User: What surface of the target does this binder cover? The target is an acetyltransferase from Bacillales, and the design is a 68-residue minibinder.

Target sequence: MMKKKFLYELYLSIFNHLFNHLPSYTFRHFLYKRVGKMKIGNKTNIQMGMKIYKPWGIEVGRNTVINNNVVLDGRGKLLIGDNVNISPYVKIYTAEHDVNGSLFDYVEAMVRIEDYAWVSTGSIVLPGVTIGKGAVVASGAVVSKDVDPFTIVGGVPAKKIGTRSTNLNYSLNYRKYFH

Starting binder: DAKRYYLLIVEEPDGTLGIYLTNDEDAVERIRAQGNVVAFRVLDEDEFEEFVRQRGKDPEEAKRRLDQ

Computed backbone of the complex, before any changes:
């Protein structure tokens, strides 16, 4: 009798090496929700190339867009809200080793990305970070500390570089058939 | 004249991140040659200290360790 851990590792390997490149949006979402037990809200679009860890630790709200080649890590729990944009090649980790310390500690810490946040191309979000409502993470940033609501951060480490309008009443409803 | 530091973030096959901070350019080349670097950044001293502080570590101790 196969253990649940073995079955999970088999399914995860299949997701990250085969199913994540299927061009059918509907089929990919079915696999993430039904096989991966990932919670995905209505009208949310997850594009091709996503790498995922522990999908049942991931919740994604409504009207959110997760662009191509994103990494989502549910091991420390990942909560993504409504109307969030996760741009291409963004990597969100909830597990890490600190190799520069005298100890190689394994750490899992929850990441939360609040409603209307915009995480731009190539950014990396480290474990334990909350990206506040309506916050913007500029391209290529490395976020190691919480980002206040409606704040624009950039650079490495990410620091405040501006603010965003608090009048956010749009709905992201974005879909590409073969991405 | 200004001190330069390097941040490298690597992804192990299981998706766990390894975070390297160094001032040694030879170490940078060795780590980059591994082919699994997902981020590489050049930091000045203020950026290095802020990153170390944000990670909950002491910047002065980190500098001492890098100076061997």
């Amino acid at each position: 009798m196969m253990k649940k851990k073995f079955l999970y590792e088999l399914y995860l390997s299949i997701f990250n090496h085969l199913f994540n490149h299927l061009p059918s949006y509907t089929f990919r979402h079915f696999l993430y929700k039904r096989v991966g037990k990932m919670k995905i809200g209505n009208k949310t679009n997850i594009q091709m190339g996503m790498k995922i860890y522990k999908p049942w630790g991931i919740e994604v709200g409504r009207n959110t867009v997760i662009n191509n080649n994103v990494v989502l890590d549910g091991r420390g729990k990942l909560l993504i809200g409504d109307n969030v944009n996760i741009s291409p090649y963004v990597k969100i980790y909830t597990a890490e080793h600190d190799v520069n310390g005298s100890l190689f500690d394994y750490v899992e810490a929850m990441v939360r990305i609040e409603d209307y946040a915009w995480v731009s191309t190539g950014s990396i979000v480290l474990p334990g970070v909350t990206i506040g409502k309506g916050a913007v993470v500029a391209s290529g940033a490395v976020v190691s500390k919480d980002v206040d609501p409606f704040t624009i951060v950039g650079g490495v480490p990410a620091k405040k570089i501006g603010t965003r309008s608090t009048n956010l009443n749009y709905s992201l409803n974005y879909r590409k058939y073969f991405h | 004249d200004a001190k330069r530091y390097y941040l490298l973030i690597v992804e192990e096959p299981d998706g766990t991140l390894g975070i390297y901070l160094t001032n040694d350019e030879d170490a940078v080349e060795r780590i980059r040659a591994q082919g699994n670097v997902v981020a590489f950044r050049v930091l000045d001293e203020d950026e290095f200290e802020e990153f170390v502080r944000q990670r909950g570590k002491d910047p002065e101790e980190a500098k001492r360790r890098l100076d061997q």

Model: It covers a patch of strands and loops that mixes hydrophobic, aromatic and charged side chains, mainly using its own three strands and second helix. All structures and binding effects here come from evaluating computed models, not from measurement.

User: Binder Gln54, in helix 2, hydrogen-bonds to target Ser144 and lies against Lys145 and Pro157. Is binding better after p.Gln54Ser, or not?

Model: Better, yes, by prediction, so this mutant becomes the parent sequence. Ser54 keeps the hydrogen bond and the Lys145 contact. Binder Arg55 gains contact with target Leu126 and hydrogen bonds to the Pro127 and Ser144 backbones, so the shorter serine may let its neighbour settle in.

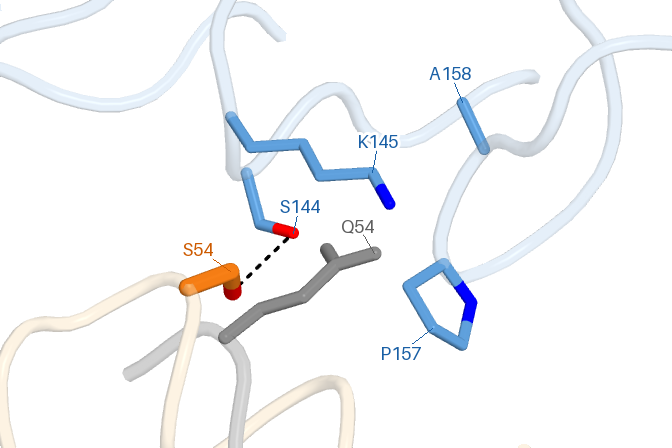
Binder edit p.Gln54Ser, old side chain gray and new orange, with target Ser144, Lys145 and Pro157 in blue. Only one of the repeated predictions is pictured each time, with dashes for its possible hydrogen bonds; the discussion ignores those that don't recur across predictions.

User: In strand 1, binder Glu11 makes a salt bridge with target Lys91 and a hydrogen bond to Tyr93. Does p.Glu11Pro make it bind better?

Model: No, it is predicted to bind worse. Pro11 only rests on Tyr93. Proline cannot make either polar interaction and may also distort the strand.

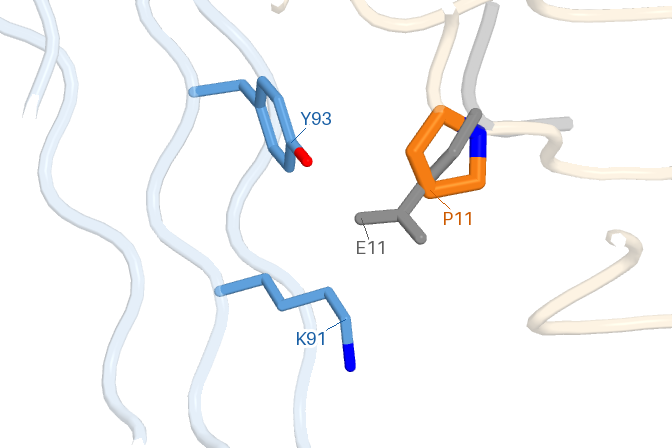
Edit p.Glu11Pro with target Lys91 and Tyr93.

User: Binder Glu50 pairs with target Lys145, binder Phe51 sits on target Leu126, Ser144 and Pro157, and binder Arg65 grazes target Asn100 and Ser102. Is binding worse or better with p.Glu50Gln, p.Phe51Ala and p.Arg65Ser?

Model: Far worse, as computed, with no reliable placement of the binder. Removing a large ring and a salt bridge from helix 2 is a plausible cause, though the edits cannot be separated.

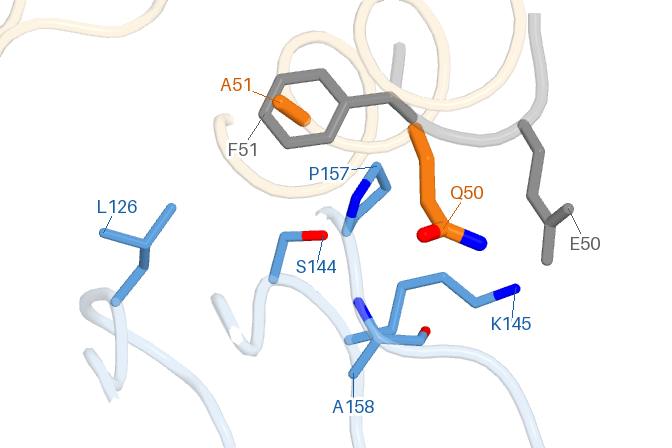
Edits p.Phe51Ala and p.Glu50Gln with target Leu126, Ser144, Lys145 and Pro157.

User: Binder Val38, in strand 3, touches target Ile124. Is binding better after p.Val38Ile, or not?

Model: Not better; predicted binding is about unchanged, so the parent sequence stays. Ile38 also reaches target Lys91 and Tyr93, but those added contacts bring no evident benefit.

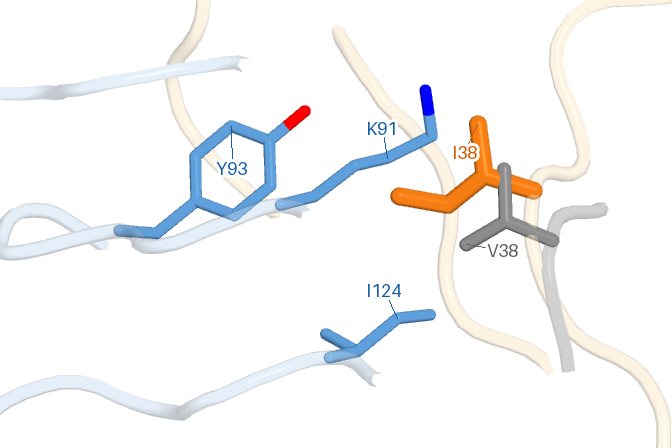
Edit p.Val38Ile with target Lys91, Tyr93 and Ile124.

User: Binder Glu12 brushes target His97, binder Leu43 skims target Val156 and Pro157, and binder Phe51 spans target Leu126, Ser144 and Pro157. Do p.Glu12Lys, p.Leu43Val and p.Phe51Leu improve binding?

Model: No, modelled binding is worse. Lys12 grazes target Val99 and Val43 meets Val156, but Leu51 keeps only Pro157. Binder hydrogen bonds to target Tyr93 and Ala95 also disappear. Leucine may underfill the ring's space, although the other edits could contribute.

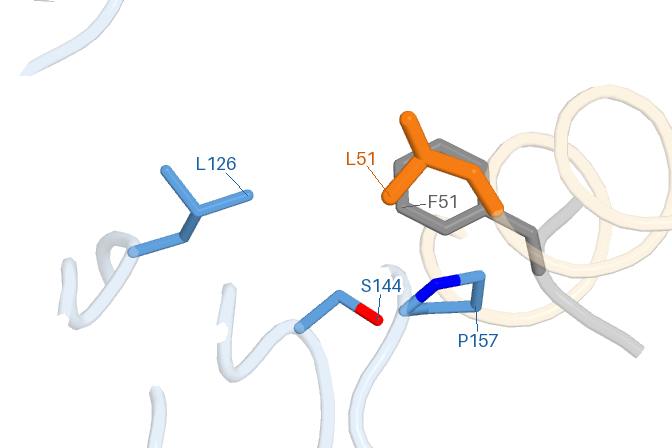
Edit p.Phe51Leu with target Leu126, Ser144 and Pro157.

User: Binder Ile9, in strand 1, rests on target Val142. Is binding worse or better with p.Ile9Glu?

Model: Far worse, by prediction, and no convincing complex forms. Placing a carboxylate against a hydrophobic surface probably strips away its water without compensation.

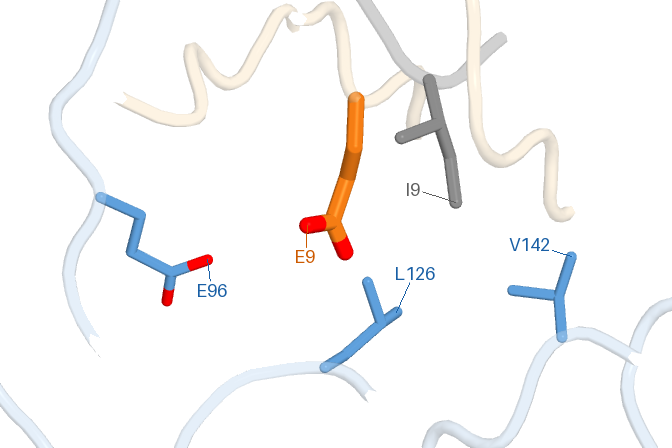
Edit p.Ile9Glu with target Glu96, Leu126 and Val142.

User: Binder Arg65, in helix 3, only just reaches target Asn100 and Ser102. Is binding better after p.Arg65Trp, or not?

Model: Not better; it is computed to be about the same. Trp65 merely brushes target Val99 and Asn100, suggesting that this position is too peripheral for bulk to help.

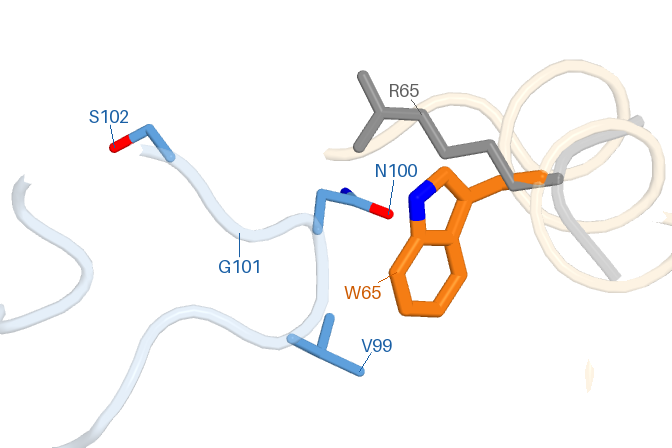
Edit p.Arg65Trp with target Val99, Asn100 and Ser102.

User: Binder Glu11 engages target Lys91 and Tyr93, the binder's Asp14 backbone hydrogen-bonds to target Arg75, and binder Leu21 grazes target Asn100. Do p.Glu11Tyr, p.Asp14Gln and p.Leu21Met make it bind better?

Model: No, predicted binding is far worse, and the binder's position becomes uncertain. Losing two negative charges near the target's lysine and arginine may be responsible. That fits the proline result at position 11, without isolating any edit here.

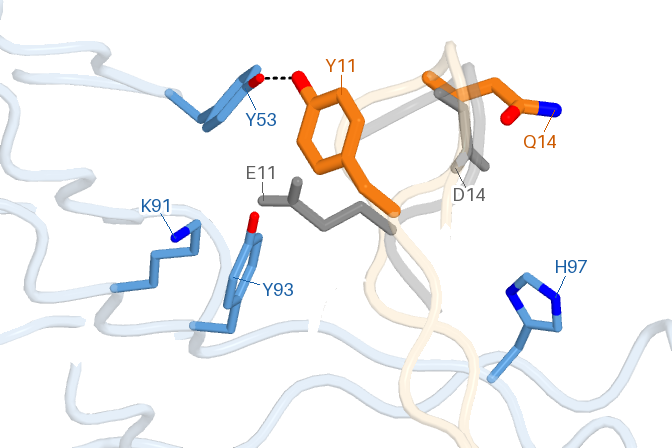
Edits p.Glu11Tyr and p.Asp14Gln with target Tyr53, Lys91, Tyr93 and His97.

User: Binder Arg55, in helix 2, forms a salt bridge with target Glu96, lies against Leu126 and hydrogen-bonds to the Pro127 and Ser144 backbones. Is binding worse or better with p.Arg55Glu?

Model: Far worse in the prediction, which finds no dependable binding mode. Glutamate cannot donate those hydrogen bonds and probably repels Glu96.

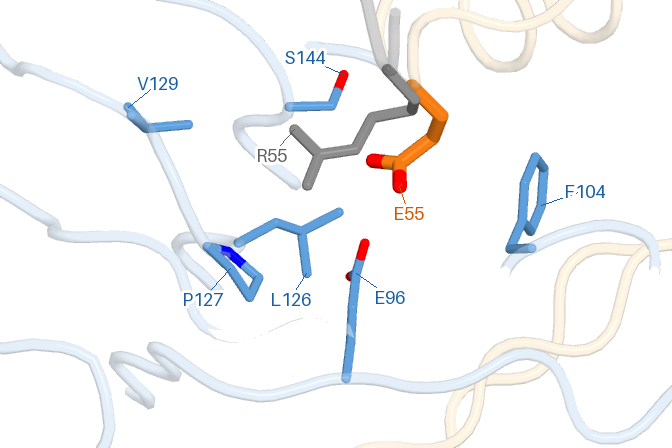
Edit p.Arg55Glu with target Glu96, Leu126, Pro127 and Ser144.

User: Binder Ala2 has no lasting target contact, binder Ala39 in strand 3 skims target Ile124 and Val142, and binder Arg65 grazes target Asn100 and Ser102. Is binding better after p.Ala2Glu, p.Ala39Leu and p.Arg65Ala, or not?

Model: Not better; expected binding is about unchanged. Leu39 settles onto Ile124 and Val142, Glu2 stays free, and Ala65 brushes target Leu103. The extra packing may be too modest, or offset by the other edits.

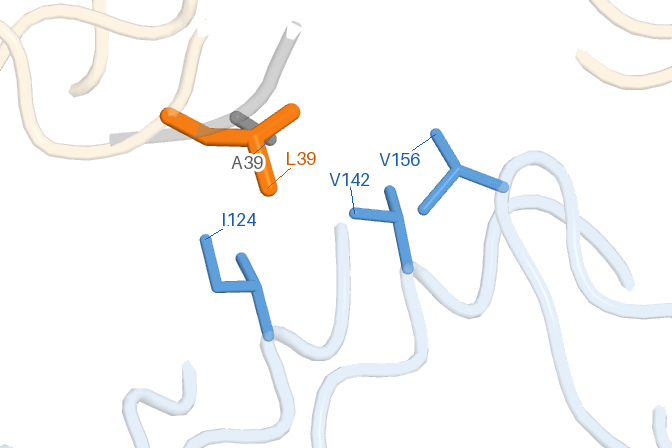
Edit p.Ala39Leu with target Ile124, Val142 and Val156.

User: Binder Leu17, in strand 2, touches target Tyr93 and pairs backbones with Ala95 and His97. Binder Ala39 skims target Ile124 and Val142, and binder Arg41 leans on target Val156. Do p.Leu17Val, p.Ala39Phe and p.Arg41Ser improve binding?

Model: Yes, predicted binding rises greatly, and all three join the parent sequence. Val17 keeps the backbone pairing and adds target Glu96. Phe39 covers Ile124, Val142 and Val156, from which Ser41 largely withdraws. Binder Glu11 gains bonds to target Lys51 and Tyr53. Valine suits strands, and phenylalanine may fill the hydrophobic patch better than leucine does, but the credit belongs to the combination.

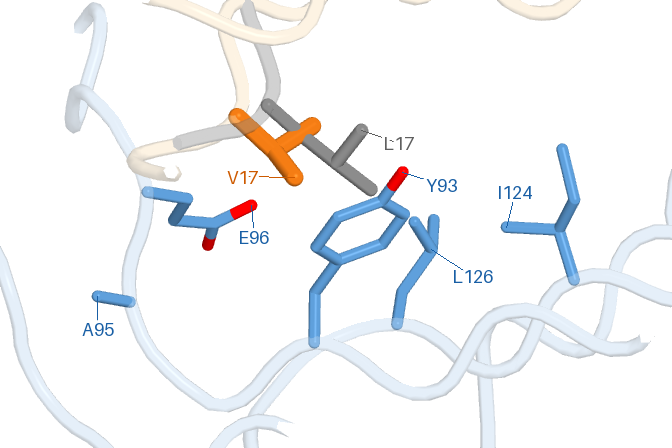
Edit p.Leu17Val with target Tyr93, Ala95 and Glu96.

User: Binder Tyr20, in strand 2, makes no consistent target contact in this parent sequence. Is binding worse or better with p.Tyr20Phe?

Model: Better, as modelled, and the edit is kept. Phe20 lies against target Val99 and Asn100, while binder Glu12 gains a hydrogen bond to target His97. Without its hydroxyl, the ring probably sits more easily against valine.

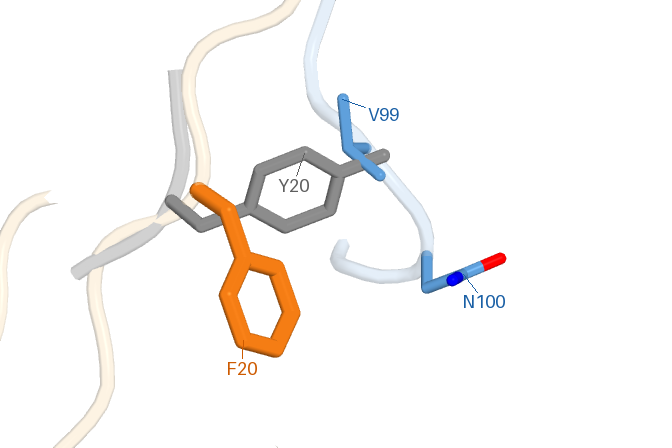
Edit p.Tyr20Phe with target Val99 and Asn100.

User: Binder Val17 pairs backbones with target Ala95 and His97, binder Phe20 contacts target Val99 and Asn100, and binder Phe51 now meets target Phe104, Leu126, Ser144 and Pro157. Is binding better after p.Val17Leu, p.Phe20Thr and p.Phe51His, or not?

Model: It is not; the prediction is far worse. Leu17 loses the Ala95 bond, Thr20 hardly reaches the target, and His51 retains only Pro157. Replacing two hydrophobic rings with smaller, polar groups likely matters, though each edit's share is unknown.

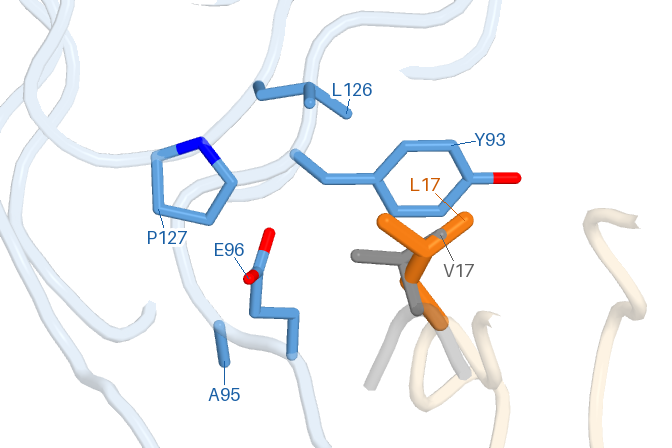
Edit p.Val17Leu with target Tyr93, Ala95, Glu96 and Pro127.

User: Binder Pro13, in a loop, grazes target Tyr53. Binder Phe20 touches target Val99 and Asn100, and binder Arg55 bonds to target Glu96, Pro127 and Ser144. Do p.Pro13Trp, p.Phe20His and p.Arg55Ser make it bind better?

Model: No, this mutant is predicted to bind far worse. Trp13 reaches target Lys5, Tyr8, Glu9 and Leu12, but His20 keeps only Val99 and Ser55 loses its hold on the target. Losing the arginine's network is a likely cause, consistent with the glutamate result there.

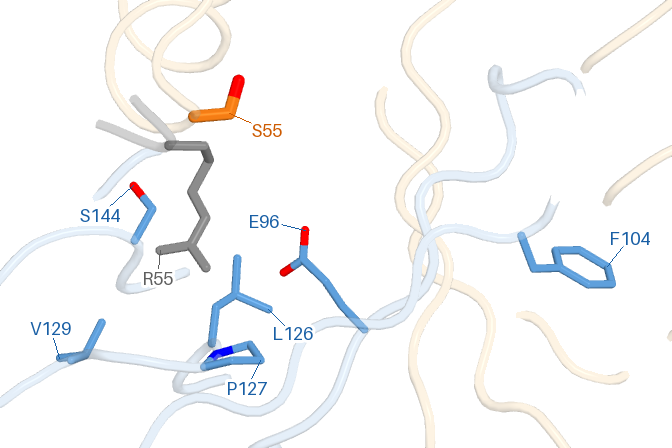
Edit p.Arg55Ser with target Glu96, Phe104, Leu126, Pro127 and Ser144.

User: Binder Ile9 sits on target Ile124 and Val142. In the binder's helix 1, Arg30 has no stable target contact and Ile31 brushes target Val99 and Asn100. Is binding worse or better with p.Ile9Leu, p.Arg30Lys and p.Ile31Glu?

Model: Better, by prediction, so all three are carried forward. Leu9 touches the same residues, Lys30 stays free, and Glu31 grazes Val99. These contacts do not explain the gain.

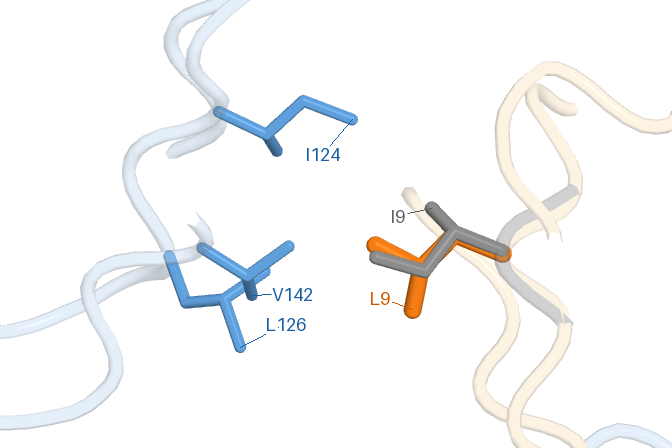
Edit p.Ile9Leu with target Ile124, Leu126 and Val142.

User: Which design is best overall?

Model: That last mutant, which carries p.Ile9Leu, p.Leu17Val, p.Tyr20Phe, p.Arg30Lys, p.Ile31Glu, p.Ala39Phe, p.Arg41Ser and p.Gln54Ser. It is predicted to bind far better than the start, with a confidently modelled interface.

Its sequence: DAKRYYLLLVEEPDGTVGIFLTNDEDAVEKERAQGNVVFFSVLDEDEFEEFVRSRGKDPEEAKRRLDQ

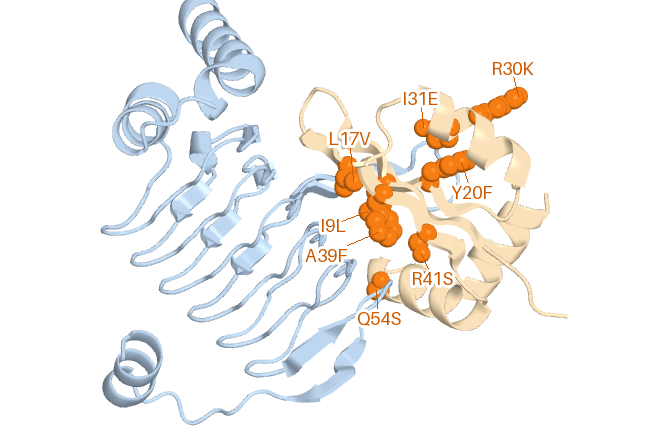
The whole final complex, target pale blue and binder pale orange, with side chains that differ from the start as orange spheres.

User: What does this target want from a binder?

Model: The predictions favor arginine at binder position 55, bridging target Glu96 and nearby backbone, and phenylalanine at 51, against target Leu126 and Pro157. A small serine at binder position 54 suits target Ser144.

On the binder's strands, they favor leucine or isoleucine at 9 for target Ile124 and Val142, glutamate at 11 for target Tyr93 and a nearby lysine, and phenylalanine at 20 for target Val99. Binder Val17, pairing with the target's backbone, and binder Phe39, covering the hydrophobic patch, are favored as a set with Ser41.

They disfavor a negative charge at binder position 9 or 55, proline at 11, and combinations that remove Glu11, Phe51 or Arg55. Extra bulk at 38 or 65 brings no clear predicted gain, so added size or contact alone is a poor guide.